Designing a nanobody against a canine-suborder V-set domain

The site on this target, an immunoglobulin V-set domain-containing protein from Caniformia, mixes positively charged side chains, aromatic rings and exposed backbone. A binder has to cover the greasy parts without stranding the polar groups it takes away from water. Here a nanobody is altered one candidate at a time, each built on and compared with the current lead. All structures and binding changes are computational predictions, unconfirmed by measurement.

Target sequence: MGLFLLLSLLLLPSRLQAGRSAECDLNNYGIKQPDRLSAPQGGSIRIPFSFYHGWQLAKDPRVSVALRQTHFHGEIIYNSTQPFIHNDYKNRIAFELSLGQRSGSLQISNLQEKDGNMYFCRIQVETLRCGRKVWQDINGTKLTITPADPSKTQRRSMRTSGLKDNKQSPGWSPSW

Starting nanobody: EVQLVESGGGLVQAGGSLRLSCVASGIIFRNDDVAWYRQPPGNERDWVATIYRDDTLYADSVKGRFTVSRDNAKNTLYLQMNSLEPEDTATYYCWDDDYAIWGQGTLVTVSS

Computed backbone of the complex, before any changes:
Amino acid sequence: MGLFLLLSLLLLPSRLQAGRSAECDLNNYGIKQPDRLSAPQGGSIRIPFSFYHGWQLAKDPRVSVALRQTHFHGEIIYNSTQPFIHNDYKNRIAFELSLGQRSGSLQISNLQEKDGNMYFCRIQVETLRCGRKVWQDINGTKLTITPADPSKTQRRSMRTSGLKDNKQSPGWSPSW
Amino acid sequence: EVQLVESGGGLVQAGGSLRLSCVASGIIFRNDDVAWYRQPPGNERDWVATIYRDDTLYADSVKGRFTVSRDNAKNTLYLQMNSLEPEDTATYYCWDDDYAIWGQGTLVTVSS
């Protein structure tokens, strides 16, 4: 163990500290969601998301995903690990996550008109050297609920051949 | 140990300006999601403004009149309030979303 080896050992800790300090203060992390989605009332919508970061994750990263509504600091309506679902969304949210692909989705089923809102994904992870990290999409996804398709719900039997008594032909005008 | 302390509240005339401060101790604001809320007398606490990383967000009722900022060297969150209206009368609270903690509040009264 010469003086050269001792000098290398002294330099090694200093560079590792600089690397760990730089890792923990990285500003290269985020979430990507679609800006806008729409779906018909009674249908379903999947809000896909992807995320990125520069930290090394703990062996058990304890990934948690939450969904907020209305605004950036809005009410949390879903949390994957607590677990929690707001009563208005009970039995209507499905969650998928691929940690390896750094992506997932939140699906809202049996859509109601009041589900038209802003939605924000929030992610929490446990890192190997930097503790817990939490971040959220800043823009969110605006979900628009469209009317249910009337042609799907219309029953023909109520409209017999009595179309003759319908004056509702839009293009027909009895100008005369 | 962990505390958020607001200051800068007081009585101000309508059309006036006021700057609120929130100093954090026991935590570091630097990359935290931090916000201002307000509670008008007899009402619920309402979101006012957020600073998140390099971005700022505002409630519609204060947009263009209020400015949120952060001084990382002083571990301090600010709210600059201009063109104050009587409807801005409230107790103003600092919030750190990462730690889920509130400050104690500072009262702002806007008189006509």

Residues are numbered sequentially along each chain, not by an antibody scheme. Every change is made in the nanobody.

D55W+D97S is expected to be a much weaker binder than the starting design. In CDR2, D55 rests against target I138, while D97 in CDR3 forms salt bridges with target R68 and R122. The candidate has no reliable modelled pose. Serine cannot offset the arginines' charge, a plausible cause, but the bulky tryptophan may also contribute.

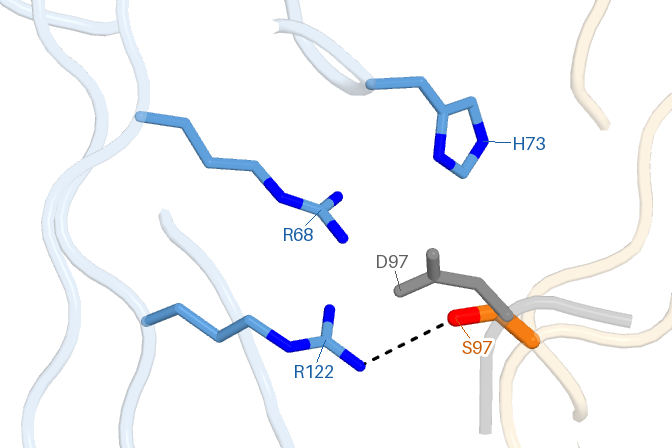
D97S beside target R68, H73 and R122, with the old side chain gray, the new one orange and target residues blue. Throughout, dashed lines are the polar contacts of just the one model drawn; only those that persist from model to model count as bonds in the text.

L57Q+D97P also ranks far worse, with no dependable placement on the target. Glutamine puts a polar amide where CDR2's L57 lies against target F72 and I138. Proline removes the charge at 97 and constrains the backbone, so either change could be responsible.

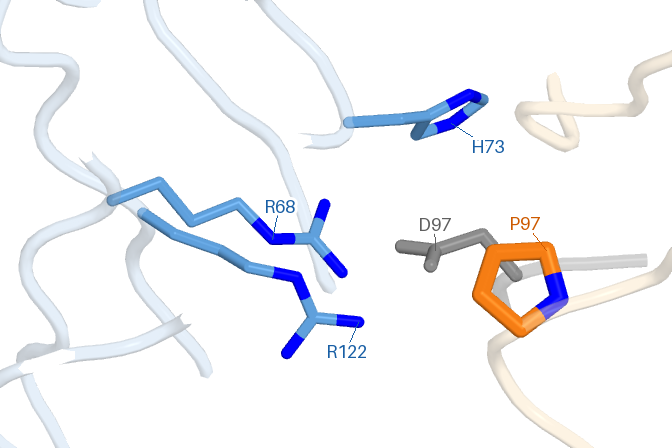
D97P overlaid on the earlier pose, near target R68, H73 and R122.

Y52F+R53L+D54L is predicted to impair binding severely. In this stretch of CDR2, Y52 packs against target F72 and hydrogen-bonds to the backbone of target Q136. R53 lies on target Y29 and hydrogen-bonds to both it and N27, which D54 only grazes. No convincing pose emerges, perhaps because none of the new side chains can hydrogen-bond.

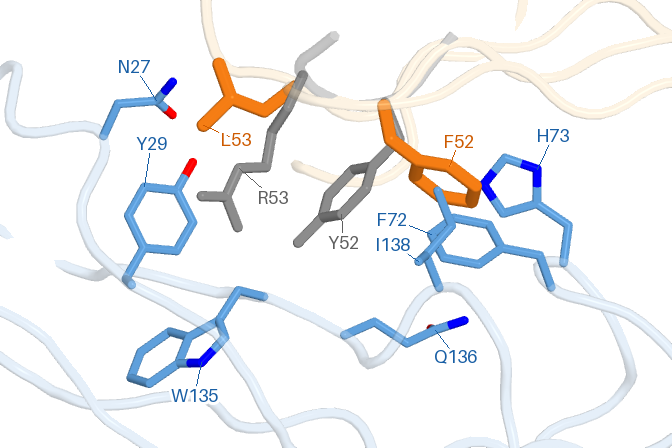
Y52F and R53L overlaid on the earlier pose, with target N27, Y29, F72 and Q136 among their neighbors.

Y52D alone comes out far behind in the prediction, and its pose is uncertain. Aspartate has no ring to lay against target F72 and is probably too short to reach the Q136 backbone. This single change points to Y52 as an anchor.

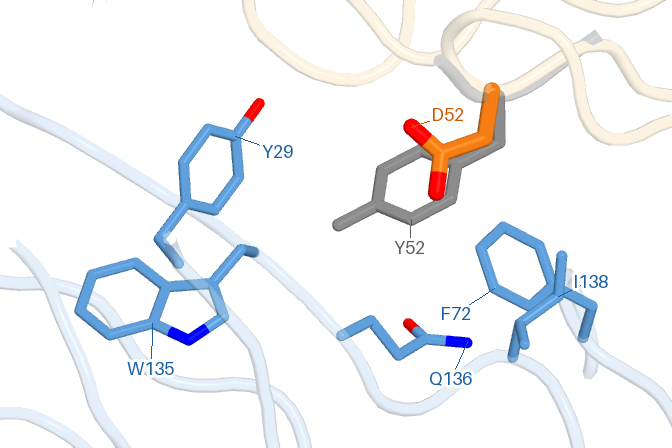
Y52D overlaid on the earlier pose, near target F72, W135 and Q136.

D55H+D97E is expected to be a stronger binder and becomes the current lead. H55 keeps the contact with target I138, which binder Y52 now touches too. E97 retains both salt bridges and adds packing against target H73, although binder D33 loses its packing there and D98 loses a backbone hydrogen bond to target R132. Glutamate offers the same charge with a longer reach, but the benefit cannot be assigned to either change alone.

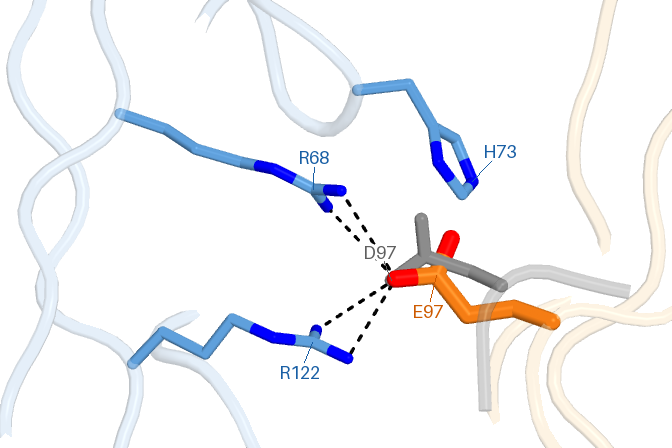
D97E with target R68, H73 and R122.

T50F is predicted to be deleterious. T50 in CDR2 packs against target F72 and H73 and hydrogen-bonds to H73; phenylalanine keeps only the packing. Binder W47 loses contact with target H71 and H73, and L57 with F72, suggesting that the ring crowds its neighbors. Gains elsewhere, including a salt bridge from binder R30 to target D25, apparently do not compensate.

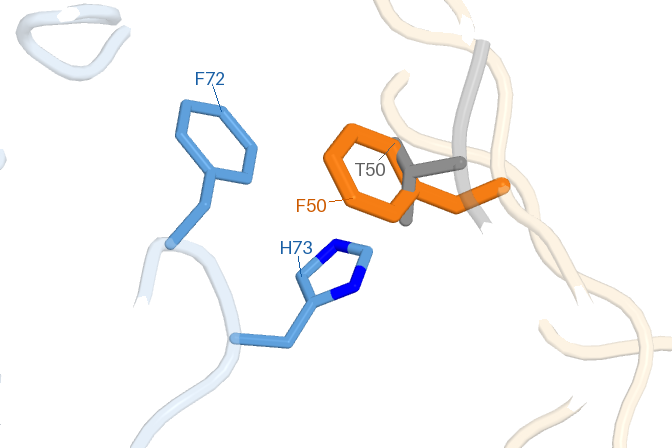
T50F beside target F72 and H73.

With Y52R, the design ranks far worse and cannot be placed with confidence. Arginine is long and can donate hydrogen bonds, but a flexible, charged chain seems a poor substitute for a ring packed against target F72 and I138.

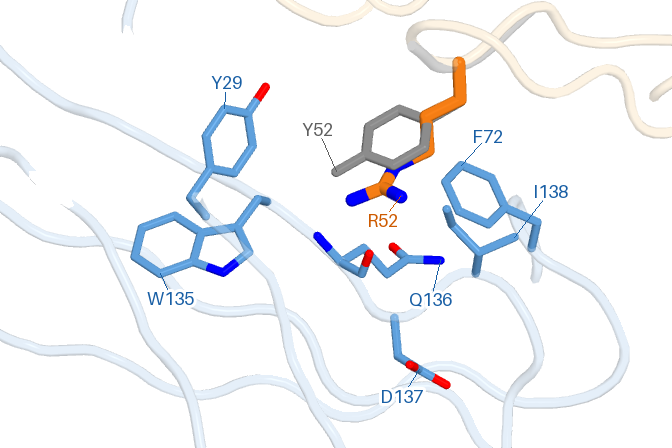
Y52R overlaid on the earlier pose, near target F72, Q136 and I138.

R30A+Y52F+H55A comes out behind in the prediction. Position 30 in CDR1 has no stable contact before or after, and A55 still touches target I138. F52 preserves the packing on target F72 and I138 but, lacking a hydroxyl, loses the hydrogen bond to Q136. That is the visible cost, though the alanines may share the blame.

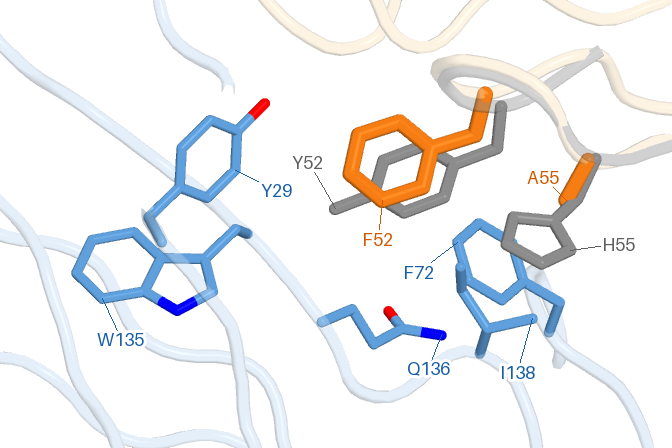
Y52F and H55A near target F72, Q136 and I138.

N31D+R53K is expected to be a weaker binder. In CDR1, N31 has no lasting contact, and D31 merely brushes target N27, Y29 and K133. K53 keeps the packing and backbone hydrogen bond at target Y29 but loses the bond to the N27 backbone. The pose shifts, and binder T50 leaves target F72. Lysine's single amino group may be unable to bridge the backbone sites that arginine's broad guanidinium spans.

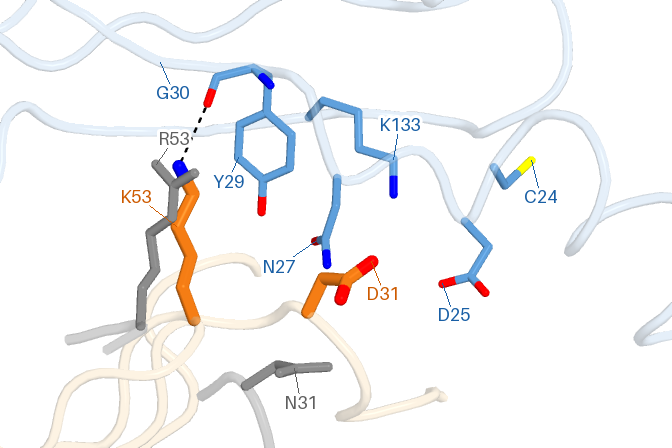
R53K and N31D with target residues including N27, Y29 and K133.

For R53Y+H55T+L57F, the predicted effect is strongly deleterious, and no trustworthy pose results. The changes disturb contacts with target N27 and Y29, I138, and F72, respectively. Losing arginine's hydrogen-bond donors is one possible explanation, but the effects cannot be separated.

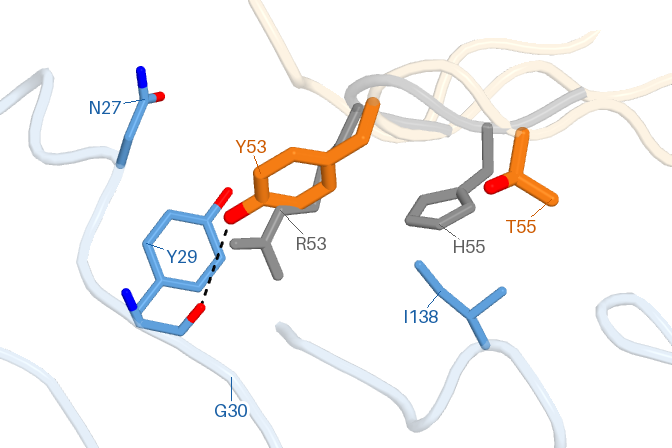
R53Y and H55T near target N27, Y29, G30 and I138.

Y52L is predicted to impair binding greatly. Leucine still touches target F72 but gives up I138 and the hydrogen bond to Q136. Binder D33 also loses its hydrogen bond to target H73, and T50 its packing on F72, while D98 regains its bond to R132. Hydrophobicity alone appears insufficient at 52.

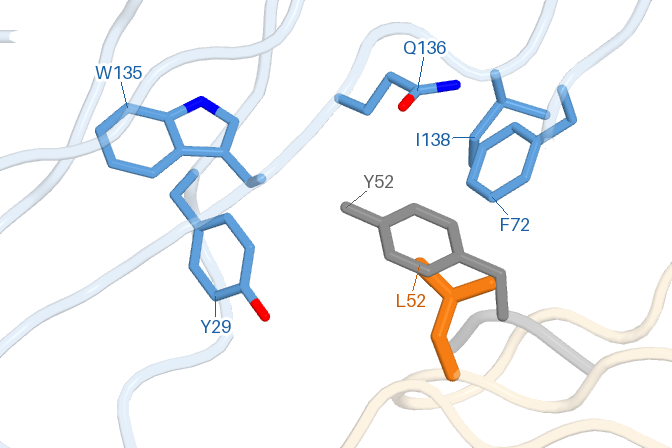
Y52L beside target F72, Q136 and I138.

D33G+Y52D+R53G ranks far worse, without a credible pose. It removes the side chains that hydrogen-bond to target H73, Q136, N27 and Y29. Y52D was already very damaging by itself in the starting design, so this says little about the glycines.

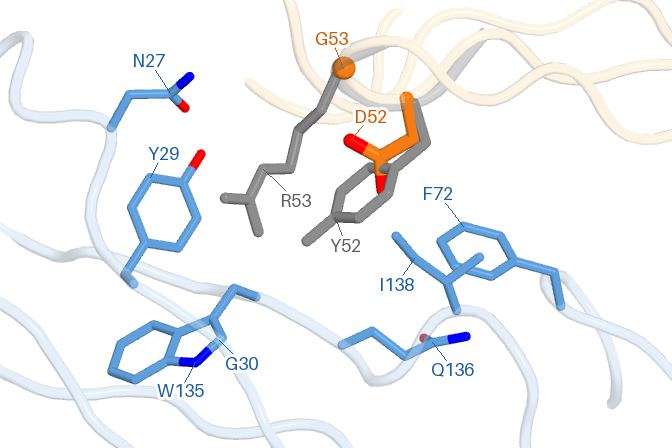
Y52D and R53G overlaid on the earlier pose, near target N27, Y29, F72 and Q136.

N31D+D33S+D98N is expected to be a much stronger binder and takes over as the current lead. D31 now forms a salt bridge with target K133, despite lying near the like-charged target D25. S33 gives up the hydrogen bond to target H73 and makes only glancing contact. In CDR3, N98 hydrogen-bonds with the backbone of target R132 and packs against V134, where D98 had no steady contact.

Other binder residues gain packing too: Y52 on target W135, W95 on H73 and E97 on V134. Neutralizing two aspartates may make close approach less costly, since burying an unpaired charge is unfavorable. No change is isolated, however, and N31D also appeared in a candidate that ranked worse.

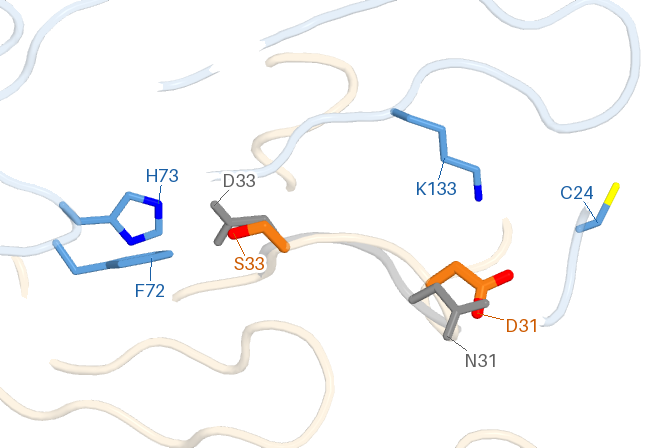
N31D and D33S near target C24, F72, H73 and K133, with the old binder overlaid on the new pose.

A100D is predicted to improve binding and is carried forward into the current lead. Neither side chain at this CDR3 position makes a persistent contact with the target, so the contacts do not explain the gain.

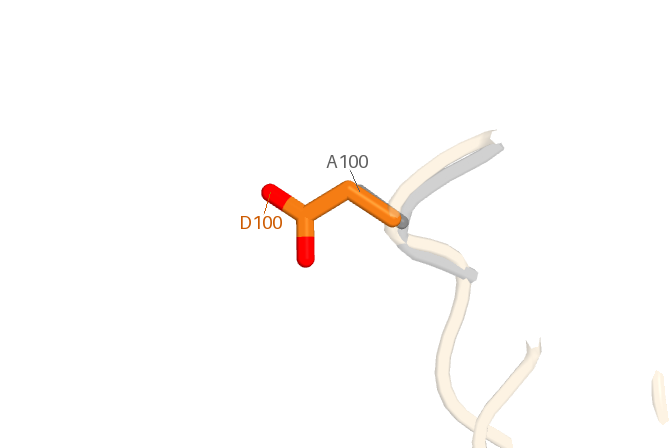
A100D, with no target residue close enough to be drawn.

D32N is predicted to be roughly neutral, and the current lead keeps D32. This CDR1 aspartate has no stable contact, and asparagine only skims target R132. The charge here seems to matter little.

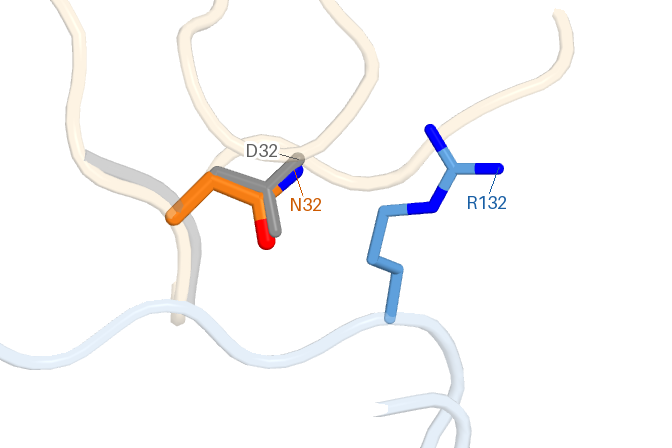
D32N near target R132.

Y52W+N98H comes out far behind in the prediction. W52 keeps the packing on target F72, W135 and I138 but loses the hydrogen bond to Q136. H98 retains a hydrogen bond to target R132 through its own backbone, yet loses the other bonding there and the contact with V134. Binder Y99 also lets go of target R132, and W47 of H71. Both larger rings may fit poorly, though their shares are unknown.

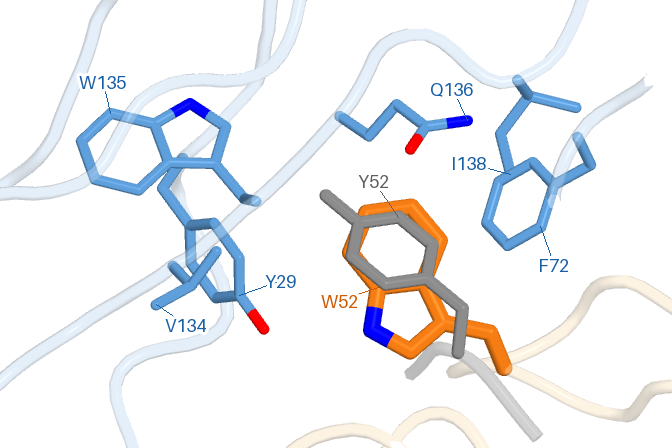
Y52W among target residues including F72, W135, Q136 and I138.

T50H+L57M ranks worse. M57 packs against target F72 much as leucine does, whereas H50 hardly touches F72 or H73 and loses threonine's hydrogen bond. Binder W47 loses target H71, W95 its packing on H73, and E97 its hydrogen bond to H73. Together with T50F, this suggests that a ring is unwelcome at 50.

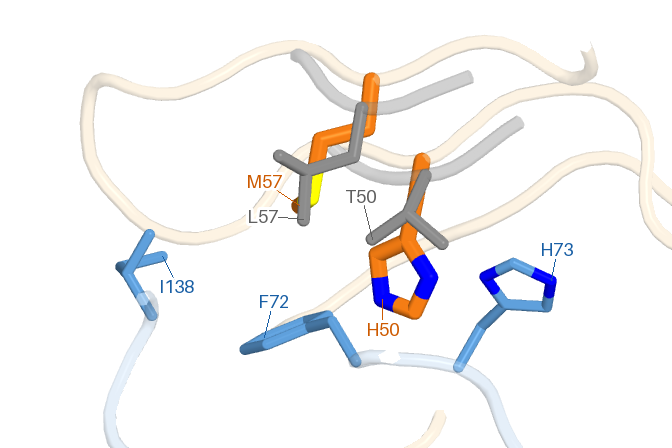
T50H and L57M near target F72, H73 and I138.

D31W is expected to be a far weaker binder. In the current lead, D31 only lightly touches target C24, Y29 and K133, and tryptophan finds no steady contact. The pose shifts: despite some new contacts, binder W47, T50 and W95 lose their packing on target H71, F72 and H73. A bulky residue at the edge may therefore unseat the center of the interface.

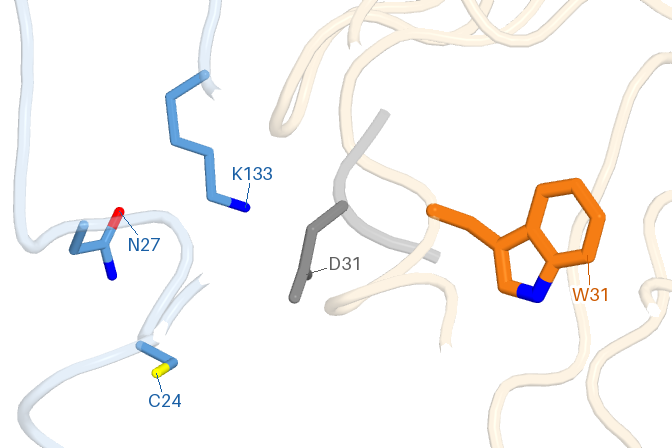
D31W near target C24, N27 and K133.

The best design overall carries N31D+D33S+D55H+D97E+D98N+A100D. It ranks far better than the start, and its interface is predicted with confidence.

Final nanobody: EVQLVESGGGLVQAGGSLRLSCVASGIIFRDDSVAWYRQPPGNERDWVATIYRDHTLYADSVKGRFTVSRDNAKNTLYLQMNSLEPEDTATYYCWDENYDIWGQGTLVTVSS

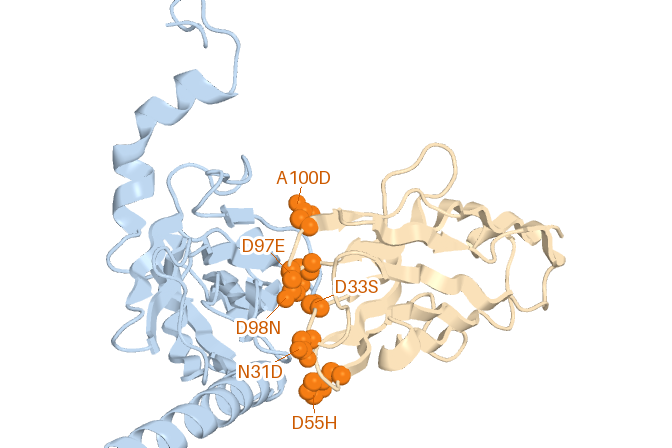
The final complex, with the target pale blue, the binder pale orange and side chains that differ from the start as orange spheres.

The predictions favor a binder that closely surrounds the target's H71–H73 loop, using a small, hydrogen-bonding T50 together with W47, L57 and W95. Position 52 is best served by tyrosine, whose ring packs against target F72, W135 and I138 while its hydroxyl can reach the Q136 backbone. Arginine at 53 suits the backbone of target N27 and Y29, and an acid at 97, glutamate in the best design, suits target R68 and R122, although neither position was changed alone. Binder N98 and Y99 hold the backbone of target R132. Small polar residues at 31 and 33 and histidine at 55 are favored as parts of combinations, and aspartate at 100 for reasons that remain unclear. The predictions argue against replacing Y52, putting a ring at 50 or tryptophan at 31, and, less certainly, giving up R53 or the negative charge at 97.